The target is a BLUF domain-containing protein from Bacteriovoracales.

Target sequence: MCSKVVSMSKEYQIIYISEKTGDFKPEQDLDKIVSSSFRNNNARDVTGVLMYNSGFFFQVIEGKKDDVIYTYNKIILDPRHQNVNLLTDREIENRSFENWPLALVKLNDMDLDVIDHVIAWNDLINDSRRNEPISQEKVDRLIEALRYKIDMDTISSKAA

Starting binder sequence: MEYKINQPVYDKDTKTLYIAFVAEVDGKKKPFYTEAKAPPGLSEEEKIERAKKRVNEYIKENLQ

In silico complex, binder last:
């Protein structure tokens, strides 16, 4: 009888991809989404990354299960995106973005070449549009690429 | 104290710059969060310089 194993939800992870709507204005709204998410996530010890490119959002949300689910439920009601496709909904041992209440990833052409080398971003978008299953392996490769990009984009400094 | 700061995020409705950084405390890297009032229209370099100033203040007040 193996039913005695209790799921210990120390950390939880939700990952989704979604499409913008016409209500989303990148120049006005991206920083506003990130700043409001930053405040809410910090208050709940929720961490993650938001990537926006080609009209699509990709987001990783990590923290205690109840807080992650609460955060996700608010996100899916935001009218600035639609067609939210849940990619990952699982317990995890270690967070992938533990140091950031929300890291925003803005991609230039060189960054897209790096991501496409590891995973084809356009293929992930097309799979989402067609409601095709997206493998956890592809999702994990994108996570690693985003971790690398965040590390390259952080600014080191020193306080006296 | 060395730290790493992510790109700060500005919200023009609140006129506030939101700042995340990581610093080593007691031998472990820990995340910290702070904010600073700022006018609209700053360049990315100006946002970064304001963020560094705020982080230095935060560290002096809370971590040293």
């Amino acid at each position: 009888m193996c039913s005695k194993v209790v799921s210990m939800s120390k950390e939880y992870q939700i990952i989704y991809i979604s499409e913008k709507t016409g209500d989303f204005k990148p120049e006005q709204d991206l920083d506003k989404i990130v700043s409001s998410s930053f405040r809410n996530n910090n208050a709940r010890d929720v961490t993650g990354v938001l990537m926006y490119n080609s009209g699509f959002f990709f987001q990783v949300i990590e923290g205690k299960k109840d807080d992650v689910i609460y955060t996700y439920n608010k996100i899916i009601l935001d009218p600035r995106h639609q067609n939210v496709n849940l990619l990952t909904d699982r317990e995890i041992e270690n967070r992938s973005f533990e140091n950031w209440p929300l890291a925003l990833v803005k991609l230039n052409d060189m960054d897209l070449d790096v991501i496409d080398h590891v995973i084809a971003w356009n293929d992930l978008i097309n799979d989402s549009r067609r409601n095709e299953p997206i493998s956890q392996e592809k999702v994990d490769r994108l996570i690693e690429a985003l971790r690398y990009k965040i590390d390259m984009d952080t600014i080191s400094s020193k306080a006296a | 104290m060395e730290y790493k700061i992510n790109q700060p995020v500005y919200d023009k409705d609140t006129k506030t710059l939101y700042i995340a950084f990581v610093a080593e405390v007691d031998g472990k890297k820990k995340p910290f969060y702070t904010e600073a009032k700022a006018p609209p229209g700053l360049s990315e370099e100006e946002k970064i310089e304001r963020a560094k100033k705020r982080v230095n203040e935060y560290i002096k007040e809370n971590l040293q």

All structures and binding outcomes here are computed predictions, and none comes from an assay.

## Trial 1: N56→D

The binder with N56→D is predicted to roughly match the parent, which for now is the starting design. N56 sits in the binder's helix and rests against target A159. Aspartate keeps the size and adds a negative charge, but the variant cannot be placed on the target with confidence, so the tie says little about this contact. The parent stays.

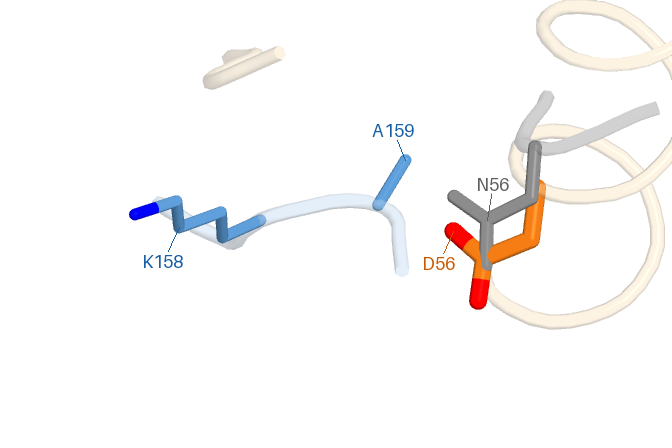
N56→D near target K158 and A159, with the old side chain in gray, the new one in orange and target residues in blue. Here and below, any dashes link polar atoms that lie close in one sampled model; only those that persist from model to model count as bonds in the text.

## Trial 2: Y18→K

Y18→K hurts predicted binding. In the binder's third strand, Y18 lies against S35, F38 and R39 of a target helix and hydrogen-bonds to R39. Lysine would put a positive charge beside that arginine, a plausible source of repulsion, though the variant's pose is too uncertain to confirm it. The substitution is dropped.

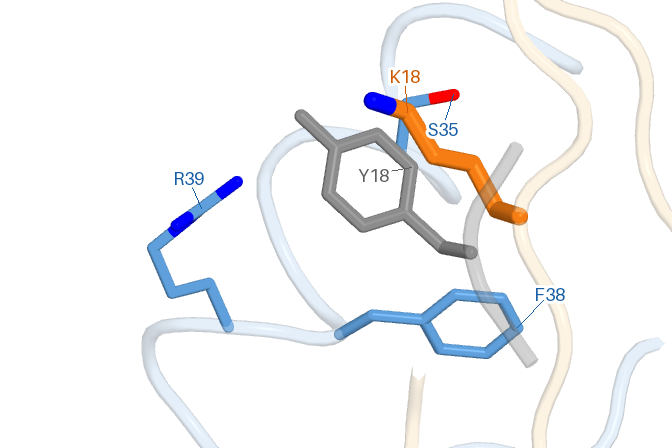
Y18→K beside target S35, F38 and R39.

## Trial 3: M1→T

Under M1→T, predicted affinity holds about steady. The binder's first strand pairs with a target strand, and M1 contributes a backbone hydrogen bond to target A159. Threonine keeps that bond, as expected for a main-chain contact. Binder Y3 gains a hydrogen bond to target S157 with no clear benefit, and M1 is retained.

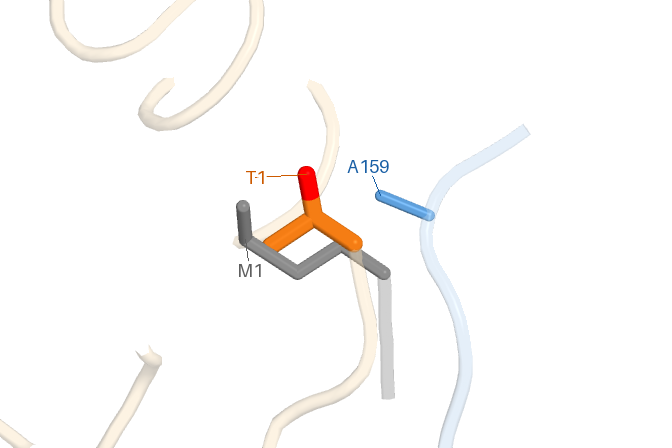
M1→T beside target A159.

## Trial 4: K12→R

The K12→R variant is predicted to bind about as strongly as the parent. K12, in a binder loop, has no lasting contact with the target. Arginine reaches the backbone of target E27 with a hydrogen bond, and binder Q7 gains one to the backbone of target D153. Such peripheral bonds may do little more than replace bonds to water. The parent is unchanged.

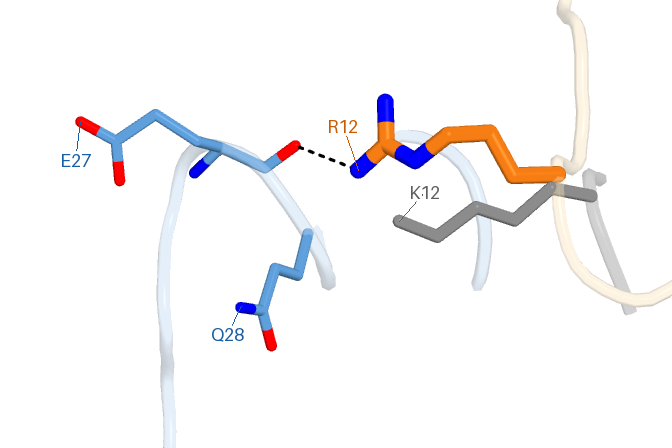
K12→R near target E27 and Q28.

## Trial 5: Y3→K

Against the parent, Y3→K is predicted to make a poorer binder. Y3, in the first strand, forms a backbone hydrogen bond with target S157 and lies across target S157, K158 and A159. Lysine gives up the broad aromatic face and brings a positive charge near K158. Either could matter, but the variant's position on the target is unresolved. Y3 stays.

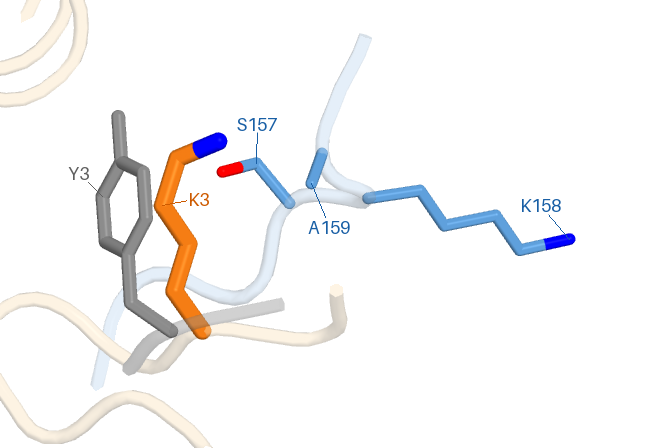
Y3→K beside target S157, K158 and A159.

## Trial 6: I5→W/V22→N

Under I5→W/V22→N, predicted binding is better. In the first strand, tryptophan preserves the backbone hydrogen bond and packing that I5 has with target I155, and adds a hydrogen bond to target S157. Its large ring offers both a nonpolar surface and an NH donor. In the third strand, V22 touches N99 and W100 of a target loop, while the more polar N22 touches only N99.

Elsewhere, binder K4 gains contact with target T154, V9 with target F38, and Y33 with target R39. Binder A20 loses target W100, and binder I48 loses target I155. The tryptophan offers an appealing explanation, but neither substitution is tested alone, so the credit belongs to the pair. Both enter the new parent.

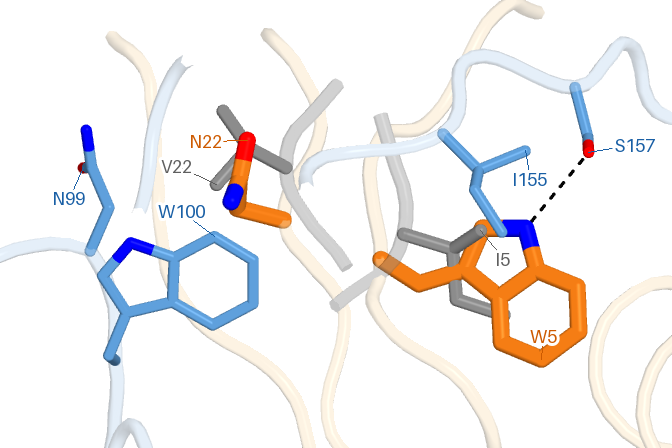
I5→W/V22→N with target N99, W100, I155 and S157.

## Trial 7: Y18→S

The binder with Y18→S is predicted to outbind the parent. The tyrosine packs against target S35 and F38 and hydrogen-bonds to target R39. Serine gives up the R39 bond and instead hydrogen-bonds to S35 while sitting close against it. Binder N22 also gains a hydrogen bond to the backbone of target N99.

The ring at position 18 is evidently dispensable. A small, neutral side chain may let the binder's sheet settle against the target helix, which the long, charged lysine of trial 2 would not allow. S18 is carried forward.

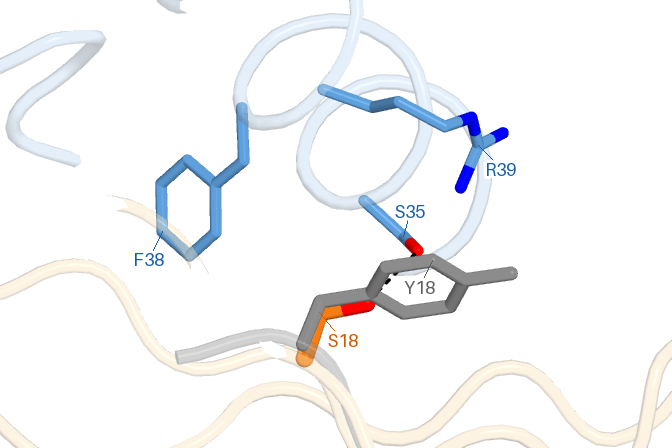
Y18→S beside target S35, F38 and R39.

## Trial 8: Y3→D

Y3→D badly hurts predicted binding. The parent's tyrosine covers target S157 through A159 and pairs with the S157 backbone, whereas the aspartate variant has no reliable pose. Since both charges now fare poorly here, repulsion from target K158 cannot be the whole explanation. Loss of the ring is the likelier common cause, perhaps compounded by aspartate's low preference for strands. The substitution is discarded.

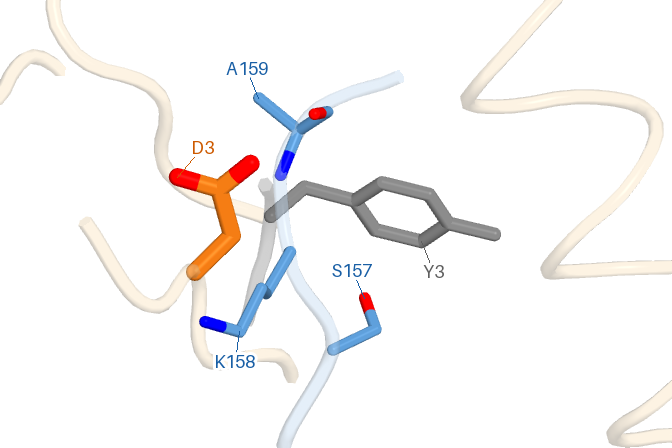
Y3→D beside target S157, K158 and A159.

## Trial 9: E2→A

Under E2→A, computed affinity stays about level. E2, in the first strand, only grazes target S157 and K158, and alanine does the same. The glutamate forms no steady salt bridge with that lysine, so there is apparently little to lose by trimming it. The parent keeps E2.

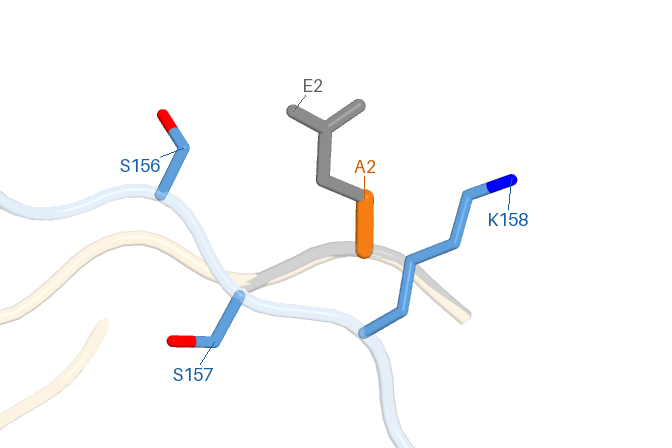
E2→A near target S156, S157 and K158.

## Trial 10: F21→V

The F21→V variant is predicted to bind far less strongly than the parent. F21, in the third strand, only brushes target N99, and valine has no stable target contact. The larger changes are in the fourth strand, where binder K29 loses target N99 and binder P31 loses target N99 and P101. The phenylalanine probably supports the binder's own fold, holding that strand against the target loop. F21 stays.

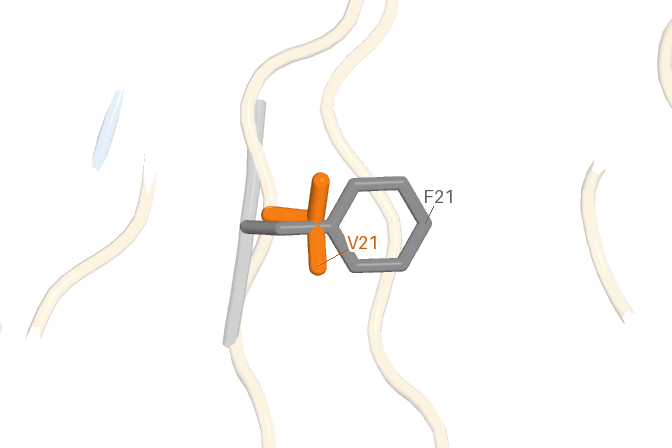
F21→V, with no target residue close enough to be drawn.

## Trial 11: I19→V

Against the parent, I19→V is predicted to give a better binder. This third-strand position is only marginally in contact with target F38, before and after. Binder Y10 gains a backbone hydrogen bond to target D31, while binder S18 loses its packing against target S35. Removing a methyl group may shift the sheet subtly, but the local contacts do not explain the gain. V19 joins the parent.

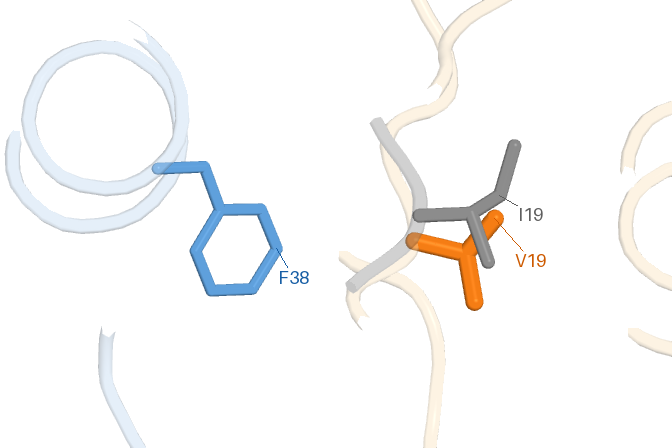
I19→V near target F38.

## Trial 12: K4→V/K60→E

Under K4→V/K60→E, predicted binding is worse. K4, in the first strand, rests on target T154, and valine keeps that contact while adding target W100. In the binder's helix, K60 skims target A160, whereas glutamate makes no consistent contact. Binder P31 loses W100, so the valine may simply displace an existing contact. The pair also makes the binder more negative. The cost cannot be assigned to either substitution, and neither is kept.

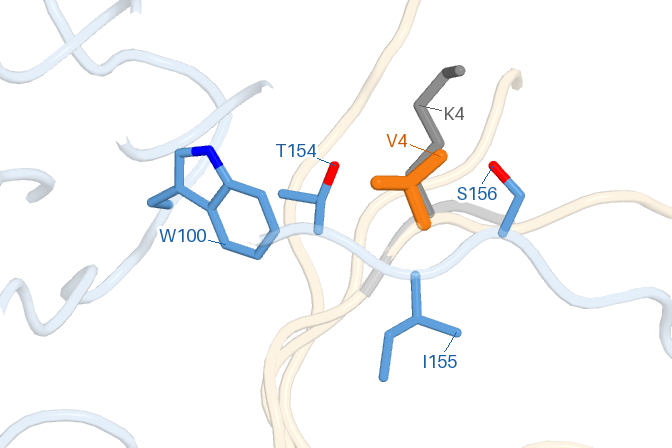
The K4→V part of the pair, with target W100, T154, I155 and S156.

## Trial 13: Y3→H

The binder with Y3→H is predicted to underperform the parent. Histidine retains the backbone hydrogen bond with target S157 and still lies across target S157, K158 and A159. However, binder V9 loses target F38, and binder N56 loses target A159. A smaller, more polar ring may seat the strand and neighboring helix less well. Together with lysine and aspartate, this suggests that the size and hydrophobic face of tyrosine matter. Y3 remains.

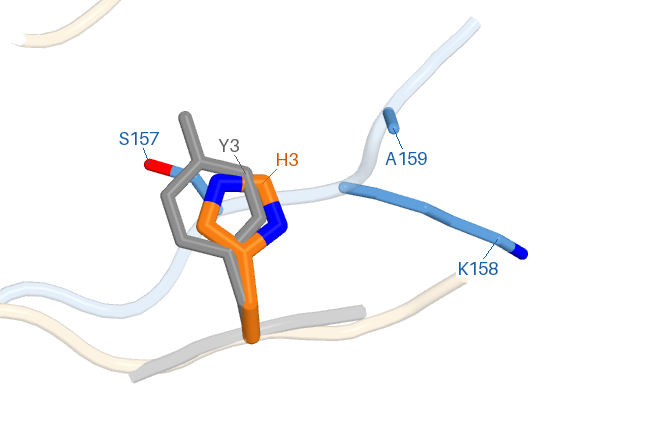
Y3→H beside target S157, K158 and A159.

## Trial 14: F32→Y

F32→Y makes little difference to predicted binding. At this fourth-strand position, either ring makes only glancing contact with target N42 and P101. The added hydroxyl finds no target partner, which fits the neutral outcome. The parent carries on with F32.

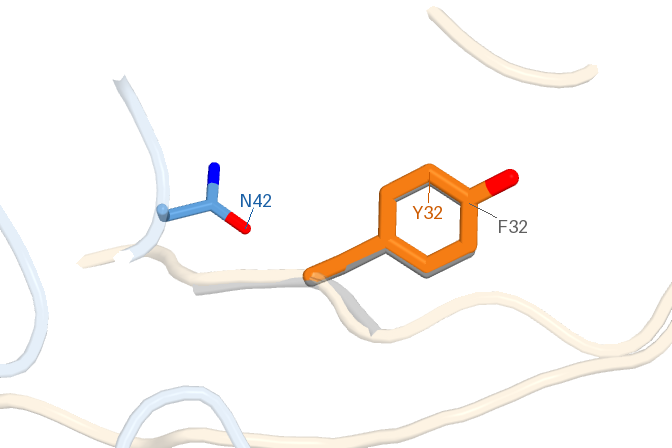
F32→Y near target N42.

## Trial 15: F32→L/Y33→L

Under F32→L/Y33→L, predicted affinity goes down. L32 is as peripheral to target N42 and P101 as the phenylalanine, and L33 touches the same target residues as Y33, namely F38, R39 and N42. Binder E35 gains contact with target R39, but binder N6 loses target W100, Y10 loses its backbone bond to target D31, and D11 loses target K32.

These distant losses suggest that replacing both fourth-strand rings with smaller side chains changes how the whole sheet sits. Which ring matters more is unresolved, and both are retained.

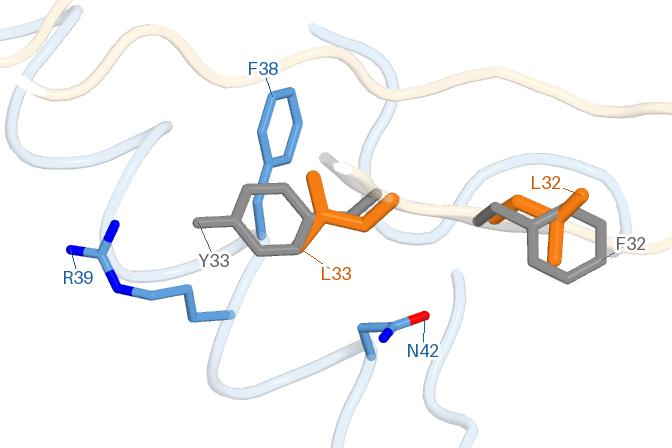
F32→L/Y33→L with target F38, R39 and N42.

## Trial 16: K4→G

The K4→G variant is predicted to bind about as well as the parent. Lysine's packing on target T154 gives way to faint contact with target W100, T154 and I155. Binder Y33 gains a hydrogen bond to target R39, while binder Y10 loses its bond to target D31. The lysine side chain appears unnecessary, so its removal alone is unlikely to explain trial 12. The parent stands.

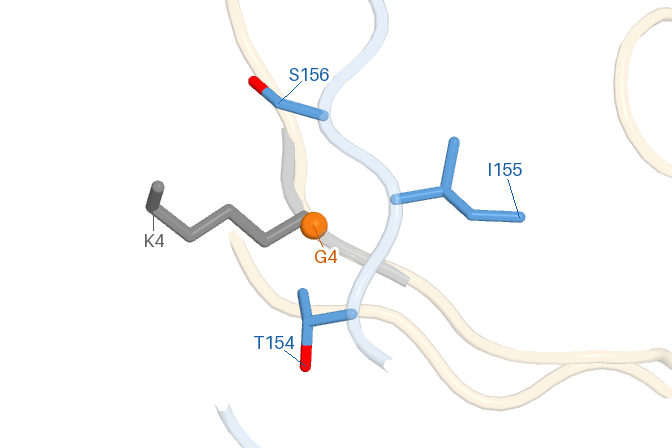
K4→G near target T154, I155 and S156.

## Trial 17: E2→R/D11→Q

Against the parent, E2→R/D11→Q is predicted to leave a much poorer binder. Position 2 remains at the fringe of target S157 and K158, now with a positive charge. In the second strand, D11 lies against target K32, while the neutral glutamine moves to target S35. Binder K4 picks up target S156, but binder Y10 and N22 lose their hydrogen bonds to target D31 and N99, and binder P31 loses target W100.

Both substitutions remove negative charge near target lysines. The tolerance of alanine in trial 9 points toward D11, but an arginine near K158 could be harmful in itself. Neither is carried forward.

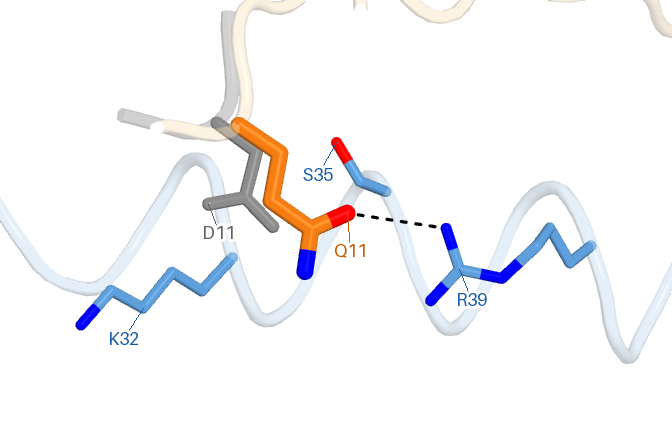
The D11→Q part of the pair, with target K32, S35 and R39.

## Trial 18: K29→N

Under K29→N, predicted binding is essentially unaffected. K29, in the fourth strand, leans on target N99, and asparagine replaces that packing with a hydrogen bond to the same residue. The two ways of meeting this polar side chain seem to be worth about the same. K29 stays.

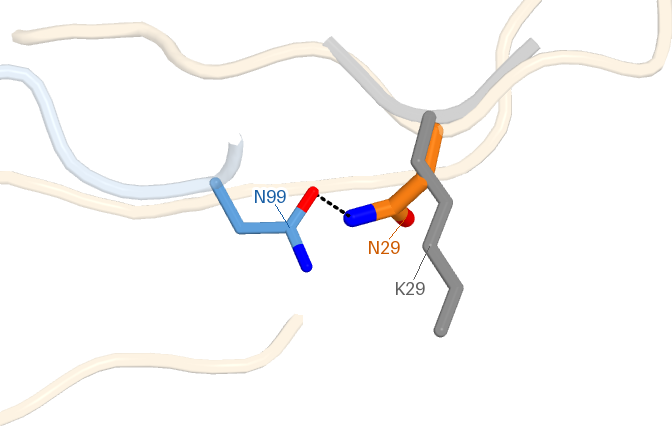
K29→N beside target N99.

## Trial 19: N6→L

The binder with N6→L is predicted to outbind the parent. In the loop after the first strand, N6 touches target W100 and D153. Leucine keeps those contacts and extends to target A103, I150 and T154, although binder V9 loses target F38. W100, A103 and I150 form a nonpolar patch, which plausibly suits leucine better than an amide that must shed water to enter it. L6 is kept.

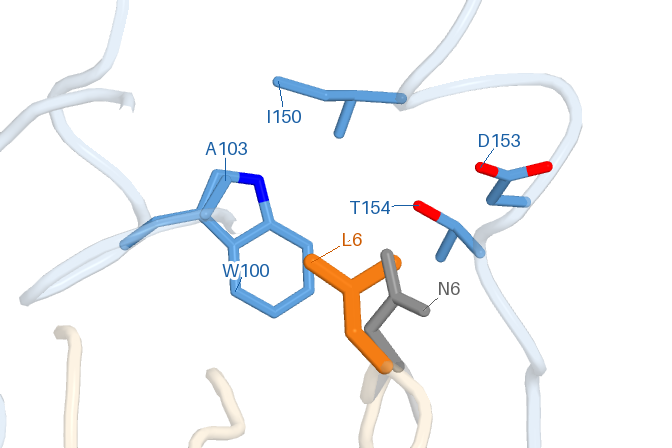
N6→L among target W100, A103, I150, D153 and T154.

## Final design

The best design overall carries I5→W/N6→L/Y18→S/I19→V/V22→N. It is predicted to bind far better than the starting design, with a confidently modelled interface.

Final binder sequence: MEYKWLQPVYDKDTKTLSVAFNAEVDGKKKPFYTEAKAPPGLSEEEKIERAKKRVNEYIKENLQ

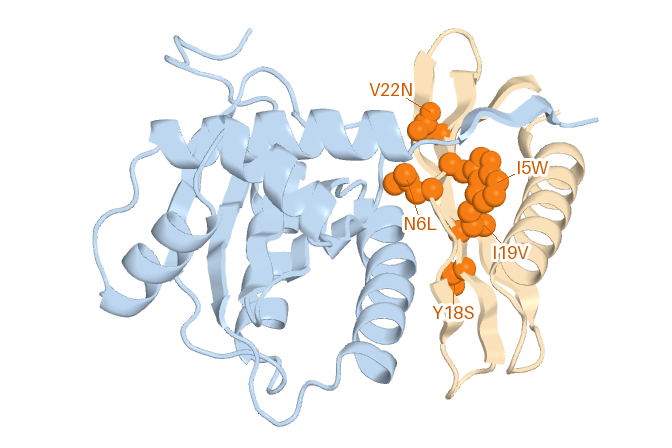
The final complex, with the target in pale blue, the binder in pale orange and side chains that differ from the start as orange spheres.

## What the target wants from a binder

The predictions favor a binder strand paired with target I155 through A159, held by the backbones of binder positions 1, 3 and 5. Position 3 prefers tyrosine over histidine or a charged residue. Tryptophan fits position 5, although its benefit is seen only together with N22, which bonds to the target loop at N99. Position 6 favors a hydrophobic side chain such as leucine for the patch around target W100, A103 and I150.

Along the target helix, the predictions favor a small, neutral hydrogen-bonding residue at binder position 18, facing target S35. Binder V9 packs against the helix, A20 and Y33 meet target F38, and P31 lies on the adjoining target loop. Acidic side chains complement the basic residues here, with binder D11 and D13 at target K32 and binder E35 at target R39, though none is tested alone.

Residues with little direct contact also matter. The predictions favor valine over isoleucine at binder position 19, and a large side chain such as phenylalanine at 21. They argue against replacing the rings at 32 and 33 together, placing lysine at 18, or making positions 2 and 11 jointly more positive. The single substitutions tried at binder positions 1, 2, 4, 12, 29, 32 and 56 change predicted binding little, even when they add a hydrogen bond.